# Nanobody variants against a pyocin activator PrtN family protein

A proline at the start of a helix marked the binding site on the target, a pyocin activator PrtN family protein from Pseudomonadota. Around it lay leucines and a valine, bordered by a glycine-containing loop. All structures described here were computer models of the complex, and all binding outcomes were predicted from them rather than measured.

Target sequence: MSISLREAFLDAILDGTLGKGLLVTRQEVIALFPGFSENYKKVFLSNSEMSTATHSPTYKKFTQRVSDGIYRVHPQVLVERLSEREQQLAG

Starting nanobody sequence: EVQLLESGGGEVQPGGSLRLSCAASGFTGFILLMSWYRQAPGKQREWVSTITGGGILYYAESVKGRFTISRDNAKNTLYLQMSSLRAEDTAVYYCAAIELTPIDPSGSKLRAFLYWGQGTLVTVKP

Predicted complex (target, then binder):
């Protein structure tokens, strides 16, 4: 079963293989997901960045830039991904 | 065994305040985050607020400026101070937590576990 870069990325955070808590780097994304194109990986965090005017994530917009190449993942999407994984395992 | 036990729900007048508590016990790993969610009758569960293990606070737009999340590490208790309550805040409020726990003897492999409380009902009356 193939998964999206988004799903693989969130799973890696939840499995403790990516990032420091909710903080992740562009370089980590580039290094860890060989099944995805380099261009897609290079822009994944910035393309997922939330508007500064919003406090709630959407499916596609769920990171916040902290500094160059360093992003924070919004906690809501981690709870949602874990709920999806647990429901899929139960079902 | 991890347990999350909410309390503090009840009936309140519009413009009033309530403080919800979530007593947490049984964690053996790192707490990545703790959150409040709510579910009104006939609606999907809605995220309200989160505090991370490092103390970073997040709020849904609908509650920003009215609700304050906090944690008392000595009592191992999560709080939600709600003020300026409105009818649309009526819901069952749930505490949730994500714990990162080692799954091997060396502690080099972690797995995330999601826990939910039973909920506490908040009703804002006219």
């Amino acid at each position: 079963m193939s998964i999206s870069l988004r799903e693989a990325f969130l799973d890696a955070i939840l499995d403790g293989t990516l990032g420091k808590g909710l903080l992740v780097t562009r370089q980590e994304v580039i290094a860890l997901f060989p099944g995805f194109s380099e261009n897609y990986k290079k822009v994944f965090l910035s393309n997922s960045e939330m508007s500064t005017a919003t406090h709630s994530p959407t499916y596609k917009k769920f990171t916040q830039r902290v500094s160059d190449g360093i992003y924070r993942v919004h906690p809501q999407v981690l709870v949602e991904r874990l709920s999806e994984r647990e429901q899929q395992l139960a079902g | 065994e991890v347990q999350l036990l909410e309390s503090g729900g009840g009936e309140v007048q519009p413009g009033g305040s309530l403080r919800l508590s979530c007593a947490a016990s049984g964690f053996t790993g790192f707490i990545l985050l703790m959150s409040w969610y709510r579910q009104a009758p006939g609606k999907q569960r809605e995220w309200v607020s989160t505090i991370t293990g490092g103390g970073i606070l997040y709020y849904a737009e609908s509650v920003k400026g009215r609700f304050t999340i906090s944690r008392d590490n000595a009592k191992n208790t999560l709080y939600l101070q709600m003020s300026s309550l409105r009818a649309e805040d009526t819901a069952v409020y749930y505490c949730a937590a994500i714990e990162l726990t080692p799954i091997d003897p060396s502690g080099s492999k972690l797995r995330a576990f999601l826990y939910w409380g039973q909920g506490t009902l908040v009703t804002v009356k006219p």

Residues are numbered sequentially along each chain, not by an antibody scheme. In the starting model, binder residues L33, T50 and Y58 surrounded the proline, target P75. CDR3 covered target L14, L78, V79 and L82, while binder framework residues Y37 and W116 met target V79. Each mutant was compared with the parent sequence, meaning the best design up to that point.

## The helical face and the CDR2 rim

The CDR3 mutation L114→Y was predicted to impair binding. Leucine had rested against target V79, L82 and S83, along one face of a helix. The tyrosine mutant could not be placed reliably, so its contacts were unknown, but a larger, rigid ring may have fitted this surface poorly.

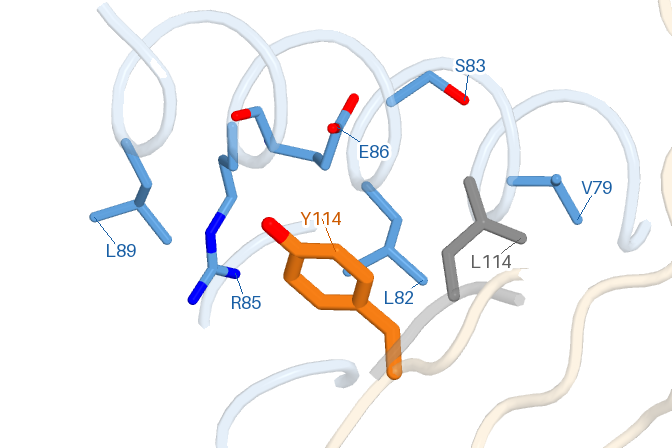
The L114→Y site with target V79, L82, S83 and E86, showing the old side chain in gray, the new one in orange and target residues in blue. In every panel, a dashed line is a polar contact in that particular model; a bond that most other predictions lack is treated as absent in the text.

With Y59→N in CDR2, predicted binding was unchanged. Both side chains only grazed target H55, which suggested that the aromatic ring contributed little to the interface. The parent sequence was kept.

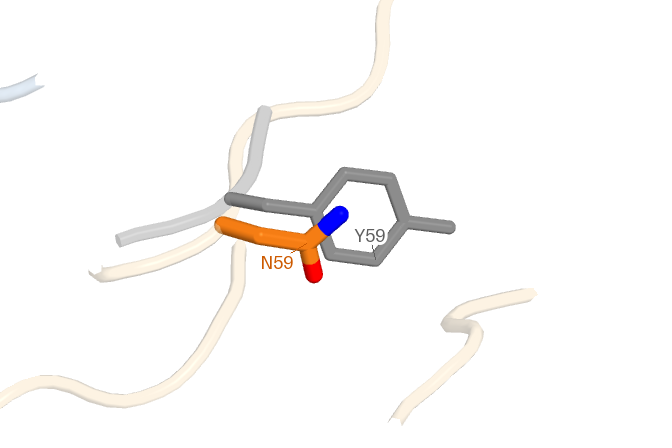
The Y59→N site, with no target residue near enough to be drawn.

I56→F, also in CDR2, was predicted to be neutral. Phenylalanine lay against target R72, which isoleucine had hardly reached. An aromatic ring can stack on arginine, but the closer contact brought no evident gain and the mutation was not retained.

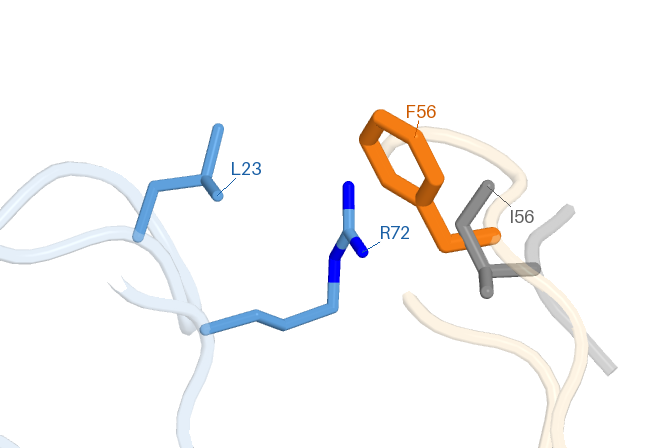
The I56→F site with target L23 and R72.

## CDR3 and the residues around the proline

L100→Q in CDR3 was predicted to improve binding greatly. Leucine had made a nonpolar contact with target L14, whereas glutamine hydrogen-bonded to the backbone of target I13 and L14. These residues end a helix, where carbonyl groups often lack partners, so a side-chain amide probably suited the spot. Backbone pairing also shifted: binder A112 lost its hydrogen bond to target L14, and binder L110 formed one with target D15. This mutant became the parent sequence.

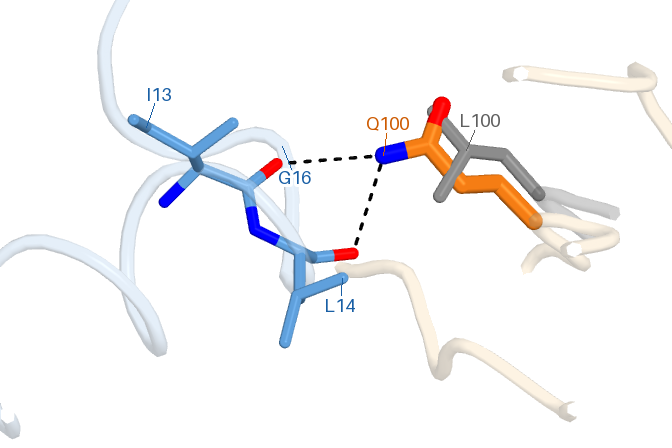
The L100→Q site with target I13, L14 and G16.

A mutant combining T50→Q in CDR2 with L114→D in CDR3 was predicted to bind far worse. In the parent sequence, binder T50 contacted target P75, and binder L114 lay along target V79, L82 and S83. Modeling gave no dependable arrangement for the mutant. A longer polar side chain and a charge could each have been ill suited to these largely nonpolar surfaces, but the pair did not separate their effects.

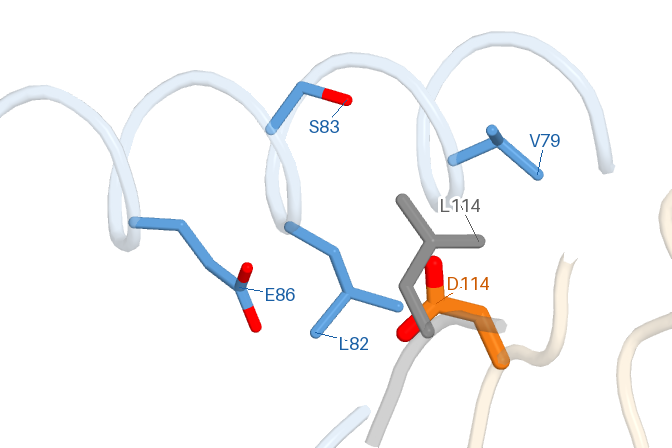
The L114→D site of the double mutant with target V79, L82, S83 and E86.

Predicted binding was unchanged by K109→R in CDR3. Lysine had brushed target D15, and arginine made a similarly marginal contact with target T17. The exchange preserved a positive charge at the edge of the site and was not carried forward.

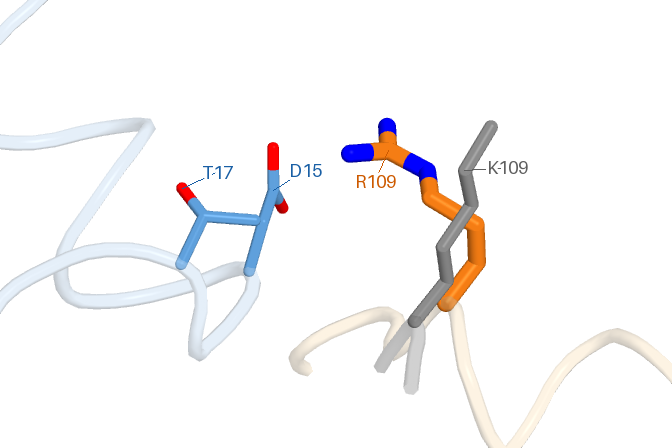
The K109→R site with target D15 and T17.

Together, L33→F in CDR1 and T52→L in CDR2 were computed to be neutral. Binder F33 extended beyond target P75 to L22, L78 and V79, and binder L52 engaged target L22, R72 and P75, where threonine had only skimmed L22. Binder Y58 also gained a hydrogen bond to target Q64. However, CDR3 lost its backbone hydrogen bond to target D15, along with the contacts of binder I98 with target L14 and binder L114 with target S83. Gains on one side may have been offset on the other, and neither mutation was kept.

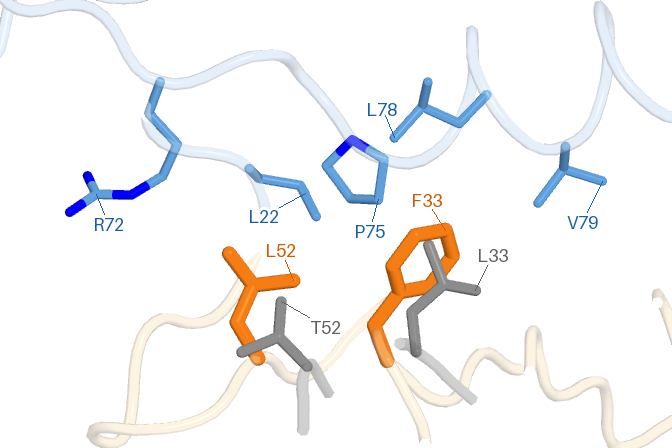
The L33→F and T52→L sites with target L22, R72, P75, L78 and V79.

## The outer positions of CDR3 and CDR2

T101→V in CDR3 was computed to be favorable. Neither residue made a persistent contact with the target, so the contacts did not explain the result. Replacing a hydroxyl with a methyl group might have influenced the loop beside binder Q100. V101 joined Q100 in the parent sequence.

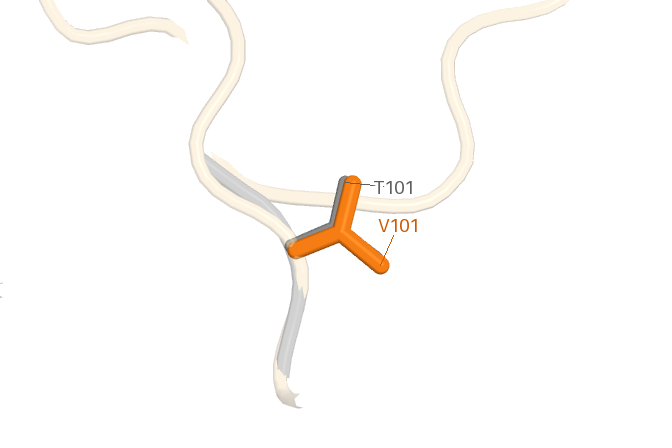
The T101→V site, with no target residue near enough to be drawn.

The CDR3 mutation F113→N left predicted binding unchanged and was not adopted. Phenylalanine had lightly touched target L82 and E86, and asparagine remained just within reach of L82. The ring therefore appeared dispensable.

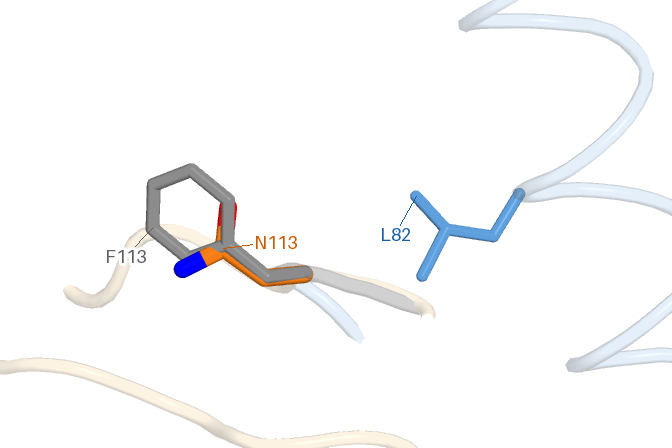
The F113→N site with target L82.

Pairing I56→L in CDR2 with F113→S in CDR3 was predicted to be neutral. Leucine preserved the contact with target R72, while serine kept only a glancing contact with target L82. Elsewhere, binder W47 gained a contact with target S56, and binder Y58 lost its contact with target R72. Both mutated positions seemed tolerant, and the parent sequence stayed as it was.

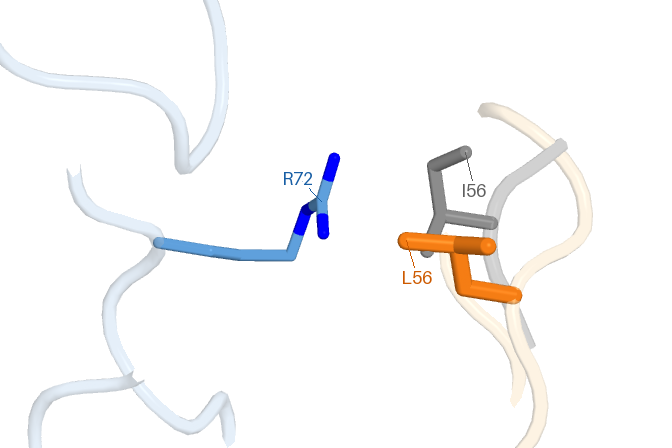
The I56→L site of the double mutant with target R72.

When Y58→M in CDR2 was combined with F113→S, predicted binding was improved. Tyrosine had contacted target R72, H74 and P75; methionine retained R72 and P75, and serine again only grazed target L82. Binder W47 gained a contact with target P75, while binder L32, K64 and L114 lost contacts with target L22, H55 and S83, respectively.

The flexible methionine may have let W47 settle against the proline. The earlier neutral results involving position 113 pointed toward Y58→M, but neither mutation was tested alone, so the gain could be assigned only to the pair. Both entered the parent sequence.

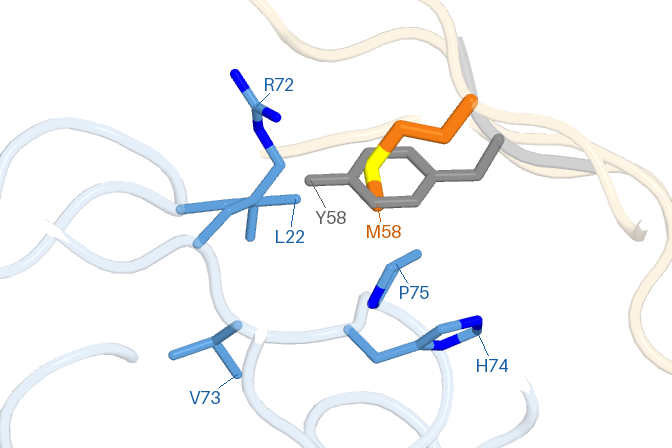
The Y58→M site of the double mutant with target L22, R72, H74 and P75.

## The hydrophobic patch and its adjoining loop

L32→T in CDR1 was predicted to be strongly deleterious. Leucine had lain against target G21, whereas threonine made no lasting contact, and binder I98 also lost its contact with target L14. Glycine leaves the backbone open to a close approach, and the shorter, more polar threonine probably could not reach across to cover it.

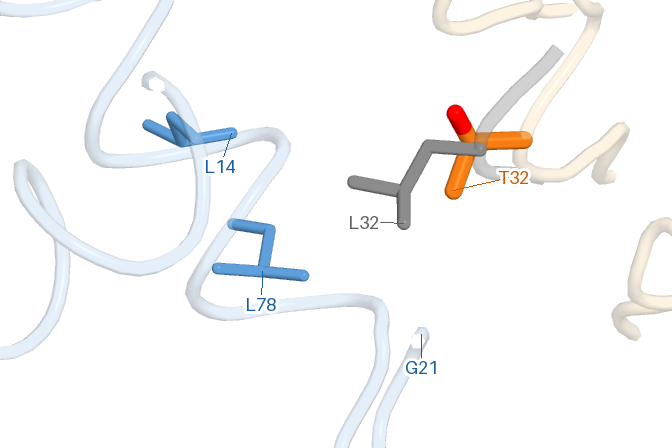
The L32→T site with target L14, G21 and L78.

Shortening a CDR3 side chain with L110→A made no appreciable difference to predicted binding. Alanine gave up the packing against target D15 and G16 but preserved the backbone hydrogen bond to D15. This position appeared to act mainly through its backbone. The parent sequence kept leucine.

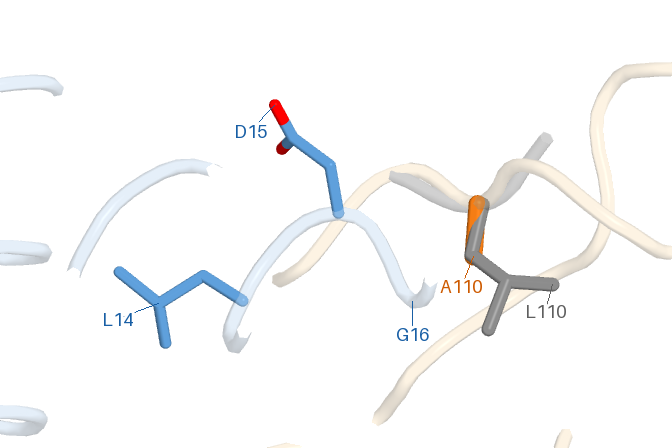
The L110→A site with target L14, D15 and G16.

Predicted binding was reduced by I98→L in CDR3. Isoleucine had bridged target L14, L78, V79 and L82, while leucine reached only L14 and L82. Binder W116 also lost its contact with target V79. Because the two side chains are isomers of similar hydrophobicity, the position of the branch probably determined the fit.

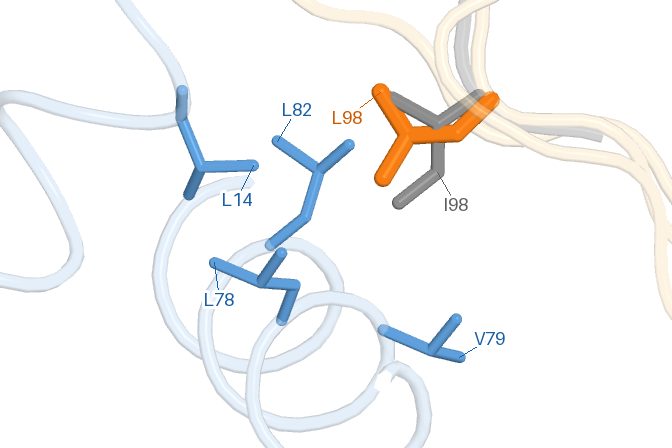
The I98→L site with target L14, L78, V79 and L82.

The CDR2 mutant T50→M was predicted to bind much worse. Methionine kept the contact with target P75 and added target L22, and binder M58 gained target H74, so the contacts alone did not account for the loss. One possibility was that the space beside the proline suited only a compact residue, which would also fit the earlier double mutant containing T50→Q.

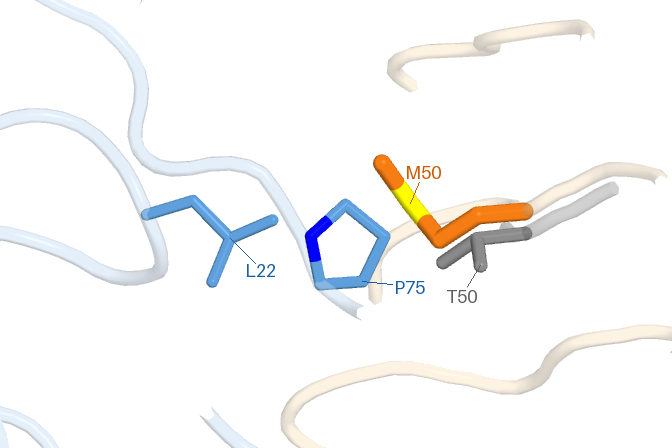
The T50→M site with target L22 and P75.

On its own, L114→D in CDR3 was computed to be highly unfavorable. Leucine had covered target V79 and L82. Aspartate retained only L82 and brought a negative charge close to target E86, while binder W116 lost its contact with target V79. Lost hydrophobic packing and charge repulsion were the likely causes. Taken with L114→Y, this suggested a preference for a medium-sized aliphatic side chain.

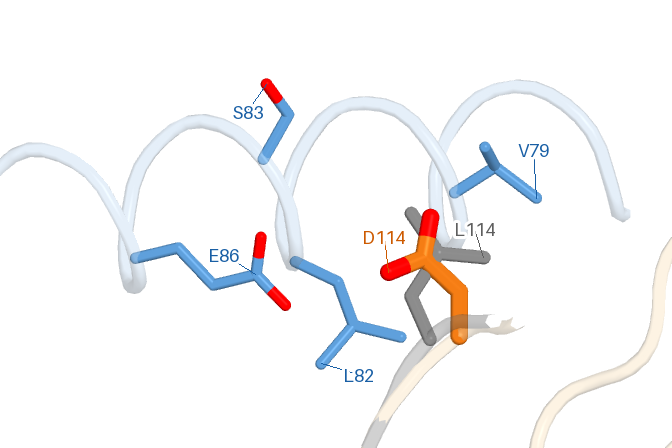
The L114→D site with target V79, L82, S83 and E86.

## The interface as a whole

The best design carried Y58→M, L100→Q, T101→V and F113→S. It was predicted to bind far better than the starting nanobody, and its interface was modeled with confidence.

Final nanobody sequence: EVQLLESGGGEVQPGGSLRLSCAASGFTGFILLMSWYRQAPGKQREWVSTITGGGILMYAESVKGRFTISRDNAKNTLYLQMSSLRAEDTAVYYCAAIEQVPIDPSGSKLRASLYWGQGTLVTVKP

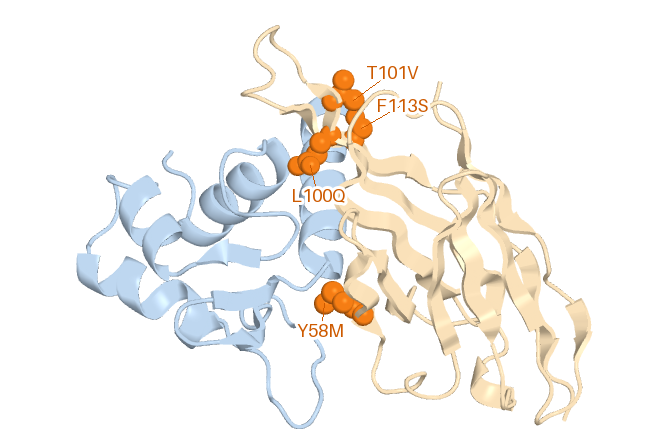
The final complex, with the target in pale blue, the binder in pale orange and side chains that differ from the start as orange spheres.

The predictions favored a binder that covered the target's hydrophobic patch with closely fitting side chains. Binder I98 spanned target L14, L78, V79 and L82, binder L114 lay over target V79 and L82, and binder L32 reached target G21. A compact T50 met target P75 alongside binder L33, W47 and M58, while framework Y37 and W116 covered target V79. At the exposed backbone of target I13 to D15, the models favored hydrogen bonds, supplied by the binder's Q100 side chain and L110 backbone. Valine was preferred to threonine at binder position 101 despite making no steady contact.

The predictions argued against a long side chain at binder position 50, a short polar one at 32, altered branching at 98, and tyrosine or a negative charge at 114. Binder positions 56, 59, 109, 110 and 113 tolerated the substitutions tried. Added contacts did not by themselves improve predicted binding, which appeared to depend more on matching the shape of the nonpolar surface and pairing with the backbone at its edge.